Reshaping a minibinder against a fungal ferroxidase

The target is a ferroxidase, or possibly one domain of it, from Puccinia coronata f. sp. avenae: MTLGHNQPSLPSDSHMKRVYFSSHSCPPPSFTASNLDIQEFHQISDQTLDSLSEILERLVELDHPKVTGWDVDYSSGVMNFSLGDHGTYVLNKQPPNKQIWLSSPFSGPKRFDYDKEQKCWFYGREGSELMSLLRTEIDKILEDNSFSSLLTHHS

The starting design is a 94-residue minibinder: MQTAEELLEEFSREKDRLLREFLAKGGDKGPEEFAERLKAAFAEFRRKVKALGLSKAEAGAMIQAAEIEIEDIGEDYENLEPYMKAVLKPFFKQ

The binder lays its third helix across the target's strands. Its Q64 and I68 rest on target W101, while its acidic D72 and E75 pair with target R111. From the fourth helix, E81 reaches target R125, L88 touches target P109, and F92 covers the target loop from P105 to G108.

All structures and binding outcomes here are computed, and none is measured. Each candidate carries swaps in the binder and is compared with the baseline, the best design so far.

The first candidate combines E81V and F92Q, and predicted binding is far lower. Valine cannot keep the salt bridge to target R125, and glutamine replaces a loop-covering ring with a polar group. No reliable pose emerges to show which matters.

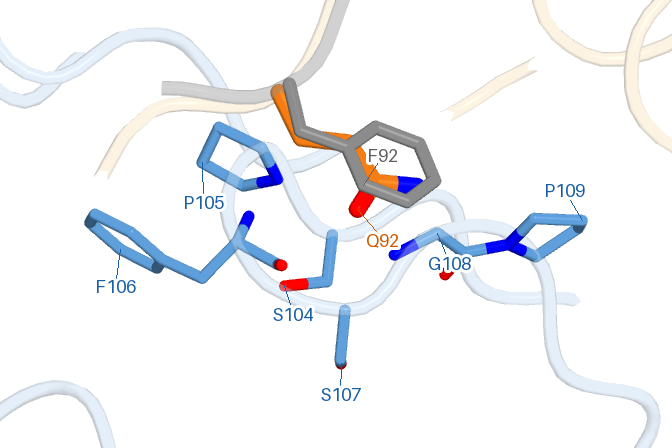
F92Q beside target P105 to P109, with the old side chain gray, the new one orange and target residues blue. The close-ups each come from a single predicted structure, whose polar contacts are dashed; the text follows the consensus of the predictions, so the two can differ.

Put simply, E81Y is predicted to leave the binder sticking about as before. The tyrosine lies against target R125 and hydrogen-bonds to target E126. The pose shifts and binder E78 takes over the salt bridge, which may explain why E81 can be spared.

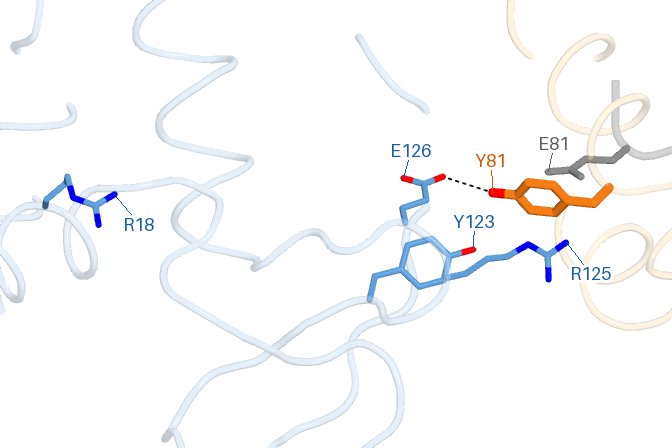
E81Y with target Y123, R125 and E126.

The form with I68M and E71H is predicted to perform far better than the baseline. Methionine contacts target W101, P109 and R111, as isoleucine did. Histidine likewise keeps the contact with target P109 and the hydrogen bond to target Y123. A flexible methionine may fit more snugly, but the contacts do not explain the gain or apportion it. Both swaps enter the baseline.

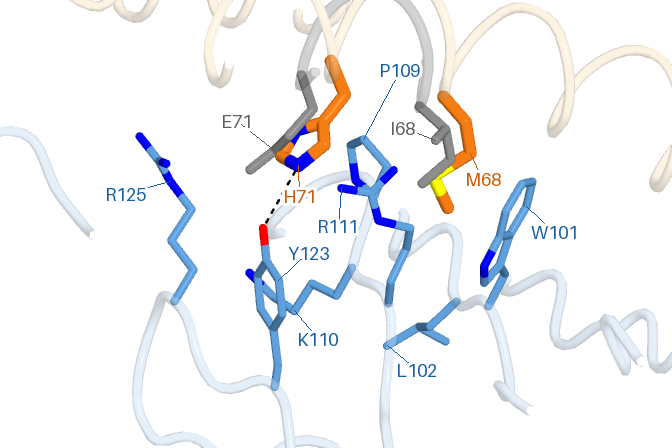
I68M and E71H with target W101, P109, R111 and Y123.

A candidate with E81K, F92R and K93Q is expected to associate about as readily as the baseline. None of the new side chains holds a steady contact, so the binder's grip on the target loop loosens. Binder E75 forms a salt bridge with target R125, perhaps covering for E81. The baseline stays.

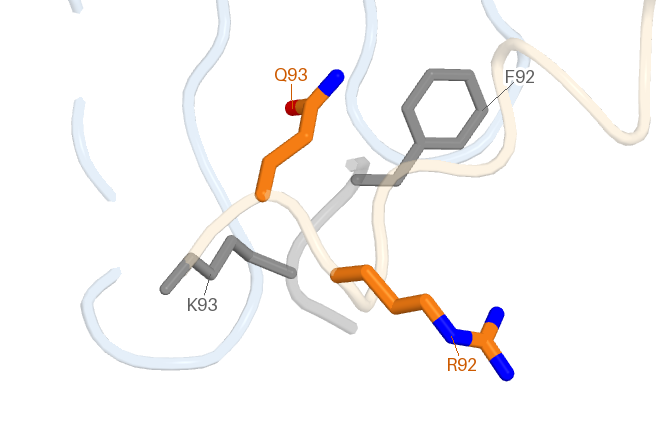
F92R and K93Q with the old binder overlaid and no target residue near enough to draw.

For E67K, D72E and F92Q together, predicted binding drops sharply. Lysine loses the hydrogen bond to target S103, as does binder Q64. The longer acid at 72 still pairs with target R111, and Q92 hydrogen-bonds to the target loop's backbone. The loss around S103 is a plausible cause, though no swap is isolated.

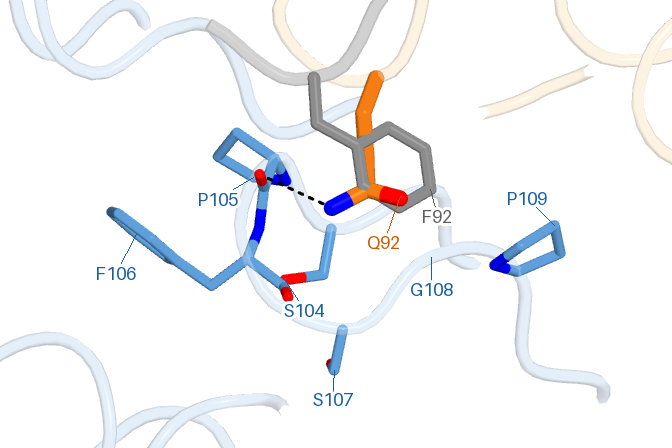
F92Q against target P105, F106 and G108.

A57D, G60F and Q94L are predicted to make the binder stick far less tightly, and yield no dependable pose. Aspartate brings charge to a spot that rested on hydrophobic target V78. Phenylalanine may crowd target N80 and V90, which glycine only grazed. Binder Q94 had no steady contact to lose.

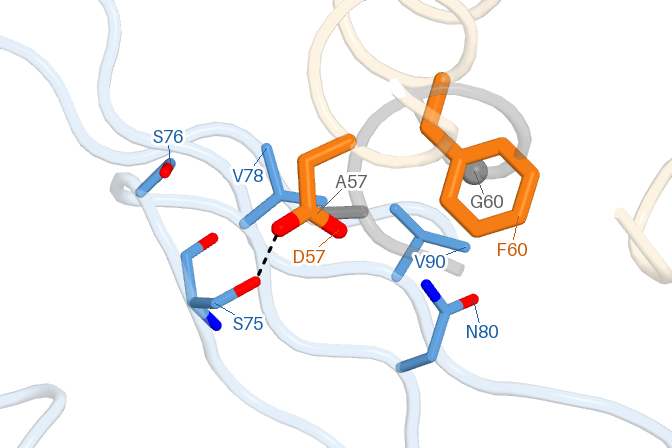
A57D and G60F near target V78, N80 and V90.

The form with D72L, E75Y and E78I is predicted to perform far worse, with its placement uncertain. D72 paired with target R111, E75 met target Y123 and R125, and E78 had no steady partner. Removing these acids probably leaves the binder poorly matched to an arginine-rich patch.

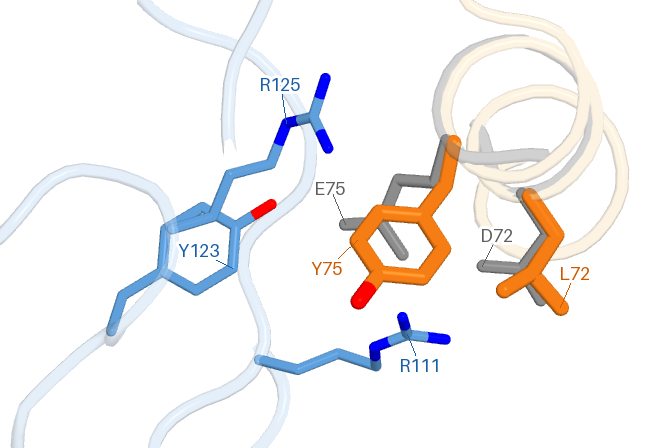
D72L and E75Y laid onto the earlier pose, with target R111, Y123 and R125.

With Q64R, E75Q and L88E, the binder is expected to associate much less readily. No trustworthy pose is found, so the reasons are inferred. Arginine may not fit where Q64 hydrogen-bonded to the target backbone at V90 and W101. Position 75 loses its charge, and glutamate is a poor substitute for leucine against nonpolar target P109.

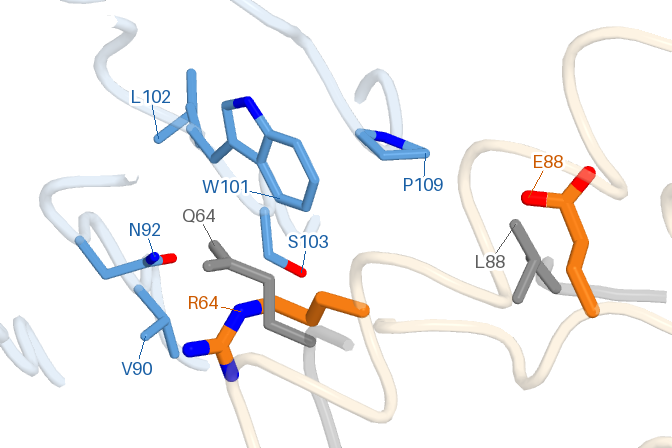
Q64R and L88E among target V90, W101, S103 and P109.

For E67D with D72N, predicted binding is far lower, and the pose is unresolved. Both swaps look conservative, yet the shorter aspartate may fall short of target S103, and neutral asparagine cannot form a salt bridge with target R111.

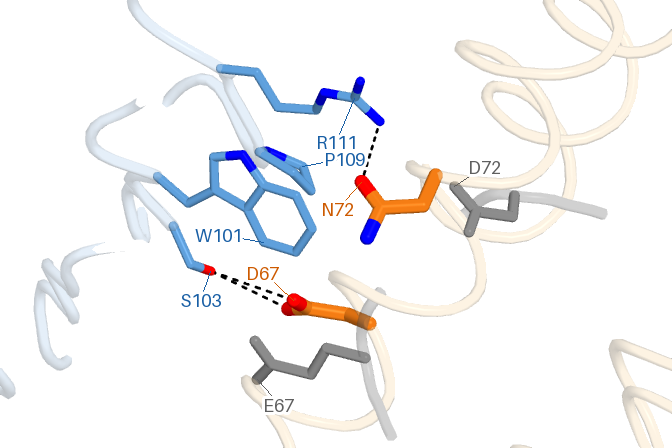
E67D and D72N with target S103 and R111.

M68I with Q94I is predicted to loosen binding greatly. Isoleucine touches the same target W101, P109 and R111 as methionine, while binder I94 merely brushes target F106. The contacts do not account for the drop. It is consistent with methionine having helped earlier, but the second swap leaves that open.

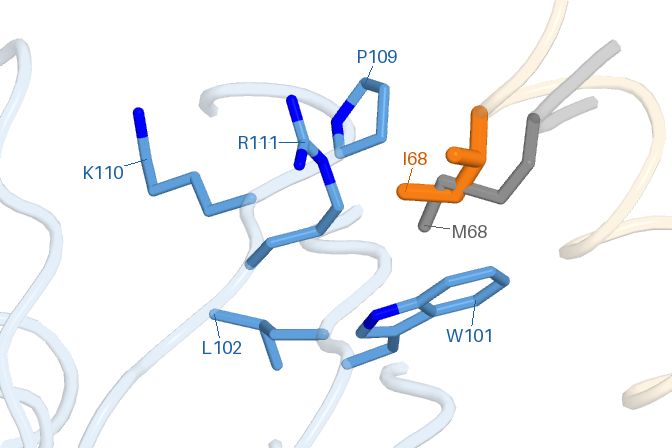
M68I with target W101, P109 and R111.

The A65E form is predicted to perform better than the baseline. Alanine had no steady contact, whereas glutamate reaches target Q94 and hydrogen-bonds to it. This swap stands alone, so the gain belongs to it, probably through that added bond. E65 is carried forward.

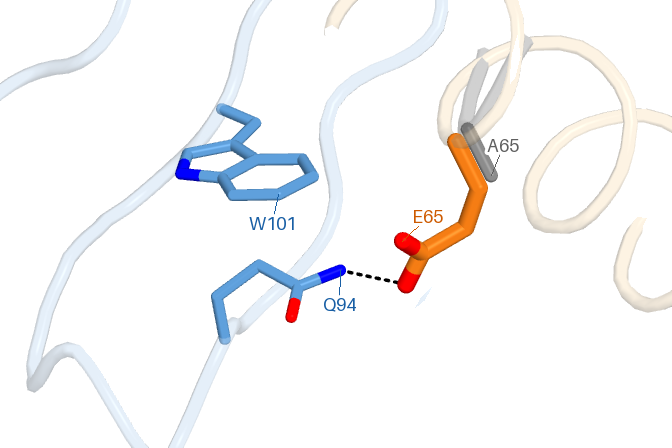
A65E with target Q94 and W101.

A candidate with E67L and D72Q is expected to associate far less readily, and has no convincing pose. Leucine cannot hydrogen-bond to target S103, and glutamine lacks the charge that paired with target R111. Either loss could be responsible.

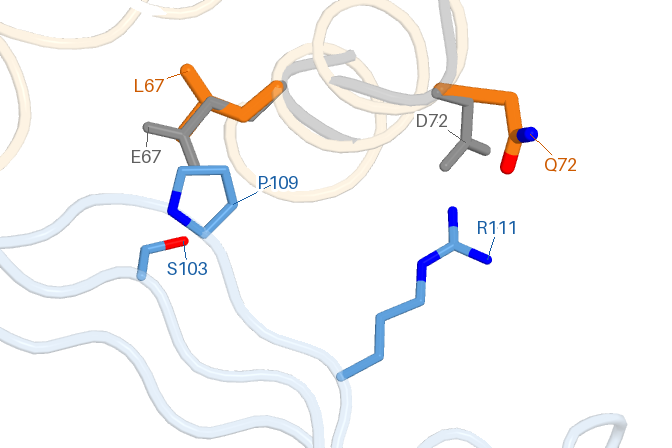
E67L and D72Q laid onto the earlier pose, with target S103, P109 and R111.

For K56P, A61Y and L88F, predicted binding falls a long way. Proline gives up the salt bridge to target D71 and the contacts with target N80. Tyrosine settles on target V78, and binder Q64 loses its contact with target W101 and its bond to S103, suggesting that added bulk disturbs the helix's seating. Phenylalanine keeps leucine's contact with target P109.

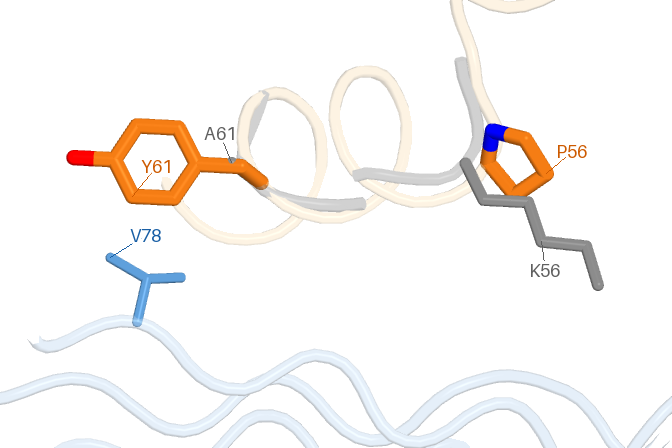
K56P and A61Y near target V78, with the old binder overlaid.

A59L, G60A and M68F together are predicted to make the binder stick more tightly. Alanine's methyl group rests on target V90, which glycine hardly reached. Phenylalanine retains target W101, P109 and R111 and adds K110, while L59 has no steady target contact. Binder Q64 also gains a hydrogen bond to target N92. Fuller packing is a likely explanation, though the credit cannot be divided. This becomes the baseline.

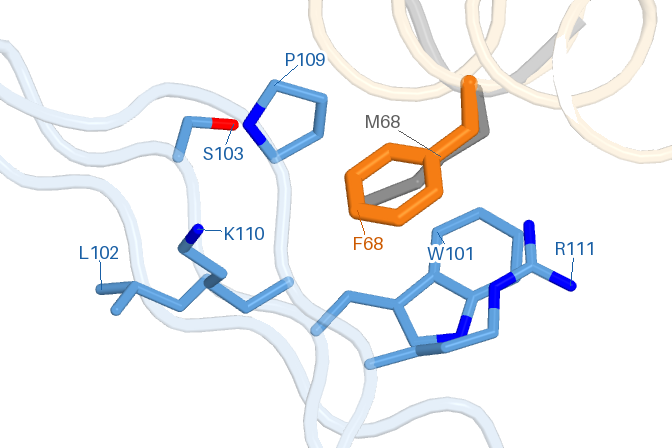
M68F with target W101, P109, K110 and R111, and the old binder overlaid.

The form with F68W and K93L is predicted to perform far worse. Tryptophan leaves target W101 and extends toward target Y123 and R125. The pose shifts, and binder K56 trades its salt bridge with target D71 for one with D73. Leucine touches target H86 just as lysine did, so the larger ring is the likelier cause.

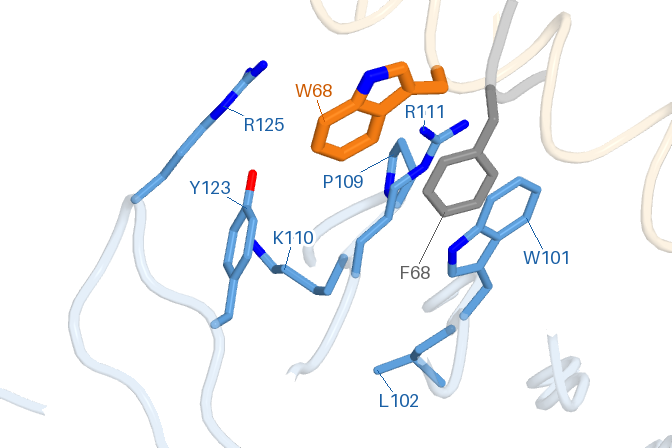
F68W among target W101, P109, R111, Y123 and R125.

With E81K and F92Y, the binder is expected to associate about as readily as the baseline. Lysine puts like charge beside target R125, but binder E75 picks up the salt bridge. Tyrosine keeps target P105 and G108 while covering less of the loop. Neither swap is kept.

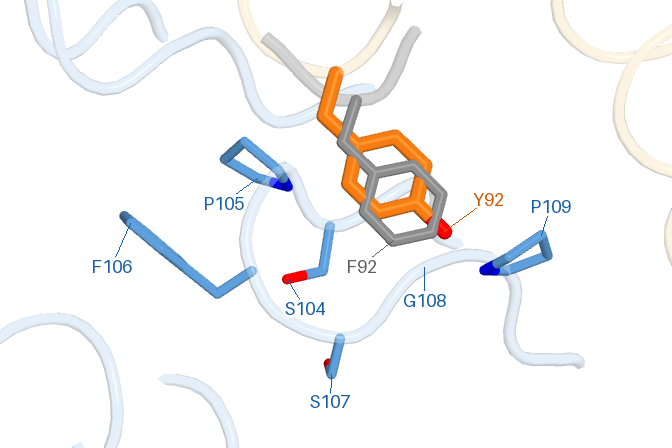
F92Y against the target loop from S104 to P109.

The best design overall carries A59L, G60A, A65E, I68F and E71H. It has a confidently modelled interface and is predicted to bind far better than the start: MQTAEELLEEFSREKDRLLREFLAKGGDKGPEEFAERLKAAFAEFRRKVKALGLSKAELAAMIQEAEFEIHDIGEDYENLEPYMKAVLKPFFKQ

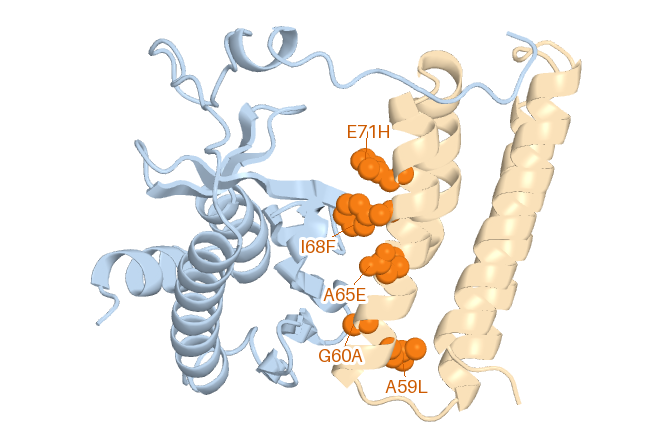
The whole final complex, with the target pale blue, the binder pale orange and side chains that differ from the start as orange spheres.

For this target, the predictions favor an interface carried by the binder's third helix. Position 68 suits methionine or phenylalanine against target W101, P109 and R111, with phenylalanine in the best design. Histidine at 71 meets target P109 and Y123, and small side chains at 57 and 60 fit over target V78 and V90.

Around that packing, the favored binder supplies polar partners: K56 for target D71, Q64 for the target's strand backbone, N92 and S103, and E65 for target Q94, the clearest single gain. It also keeps E67 for target S103, D72 for target R111 and E75 for target Y123 and R125. Every candidate that alters these last three acids fares far worse, though always with several swaps at once.

The fourth helix appears more forgiving. L88 and F92 lie on the target's P105 to P109 stretch, but 92 tolerates tyrosine or arginine in the combinations tried, and 81 can lose its charge when another acid serves target R125. The predictions argue for avoiding tryptophan at 68, bulk at 60 or 61, charge at 57, proline at 56 and glutamine at 92, although each appears only alongside other swaps.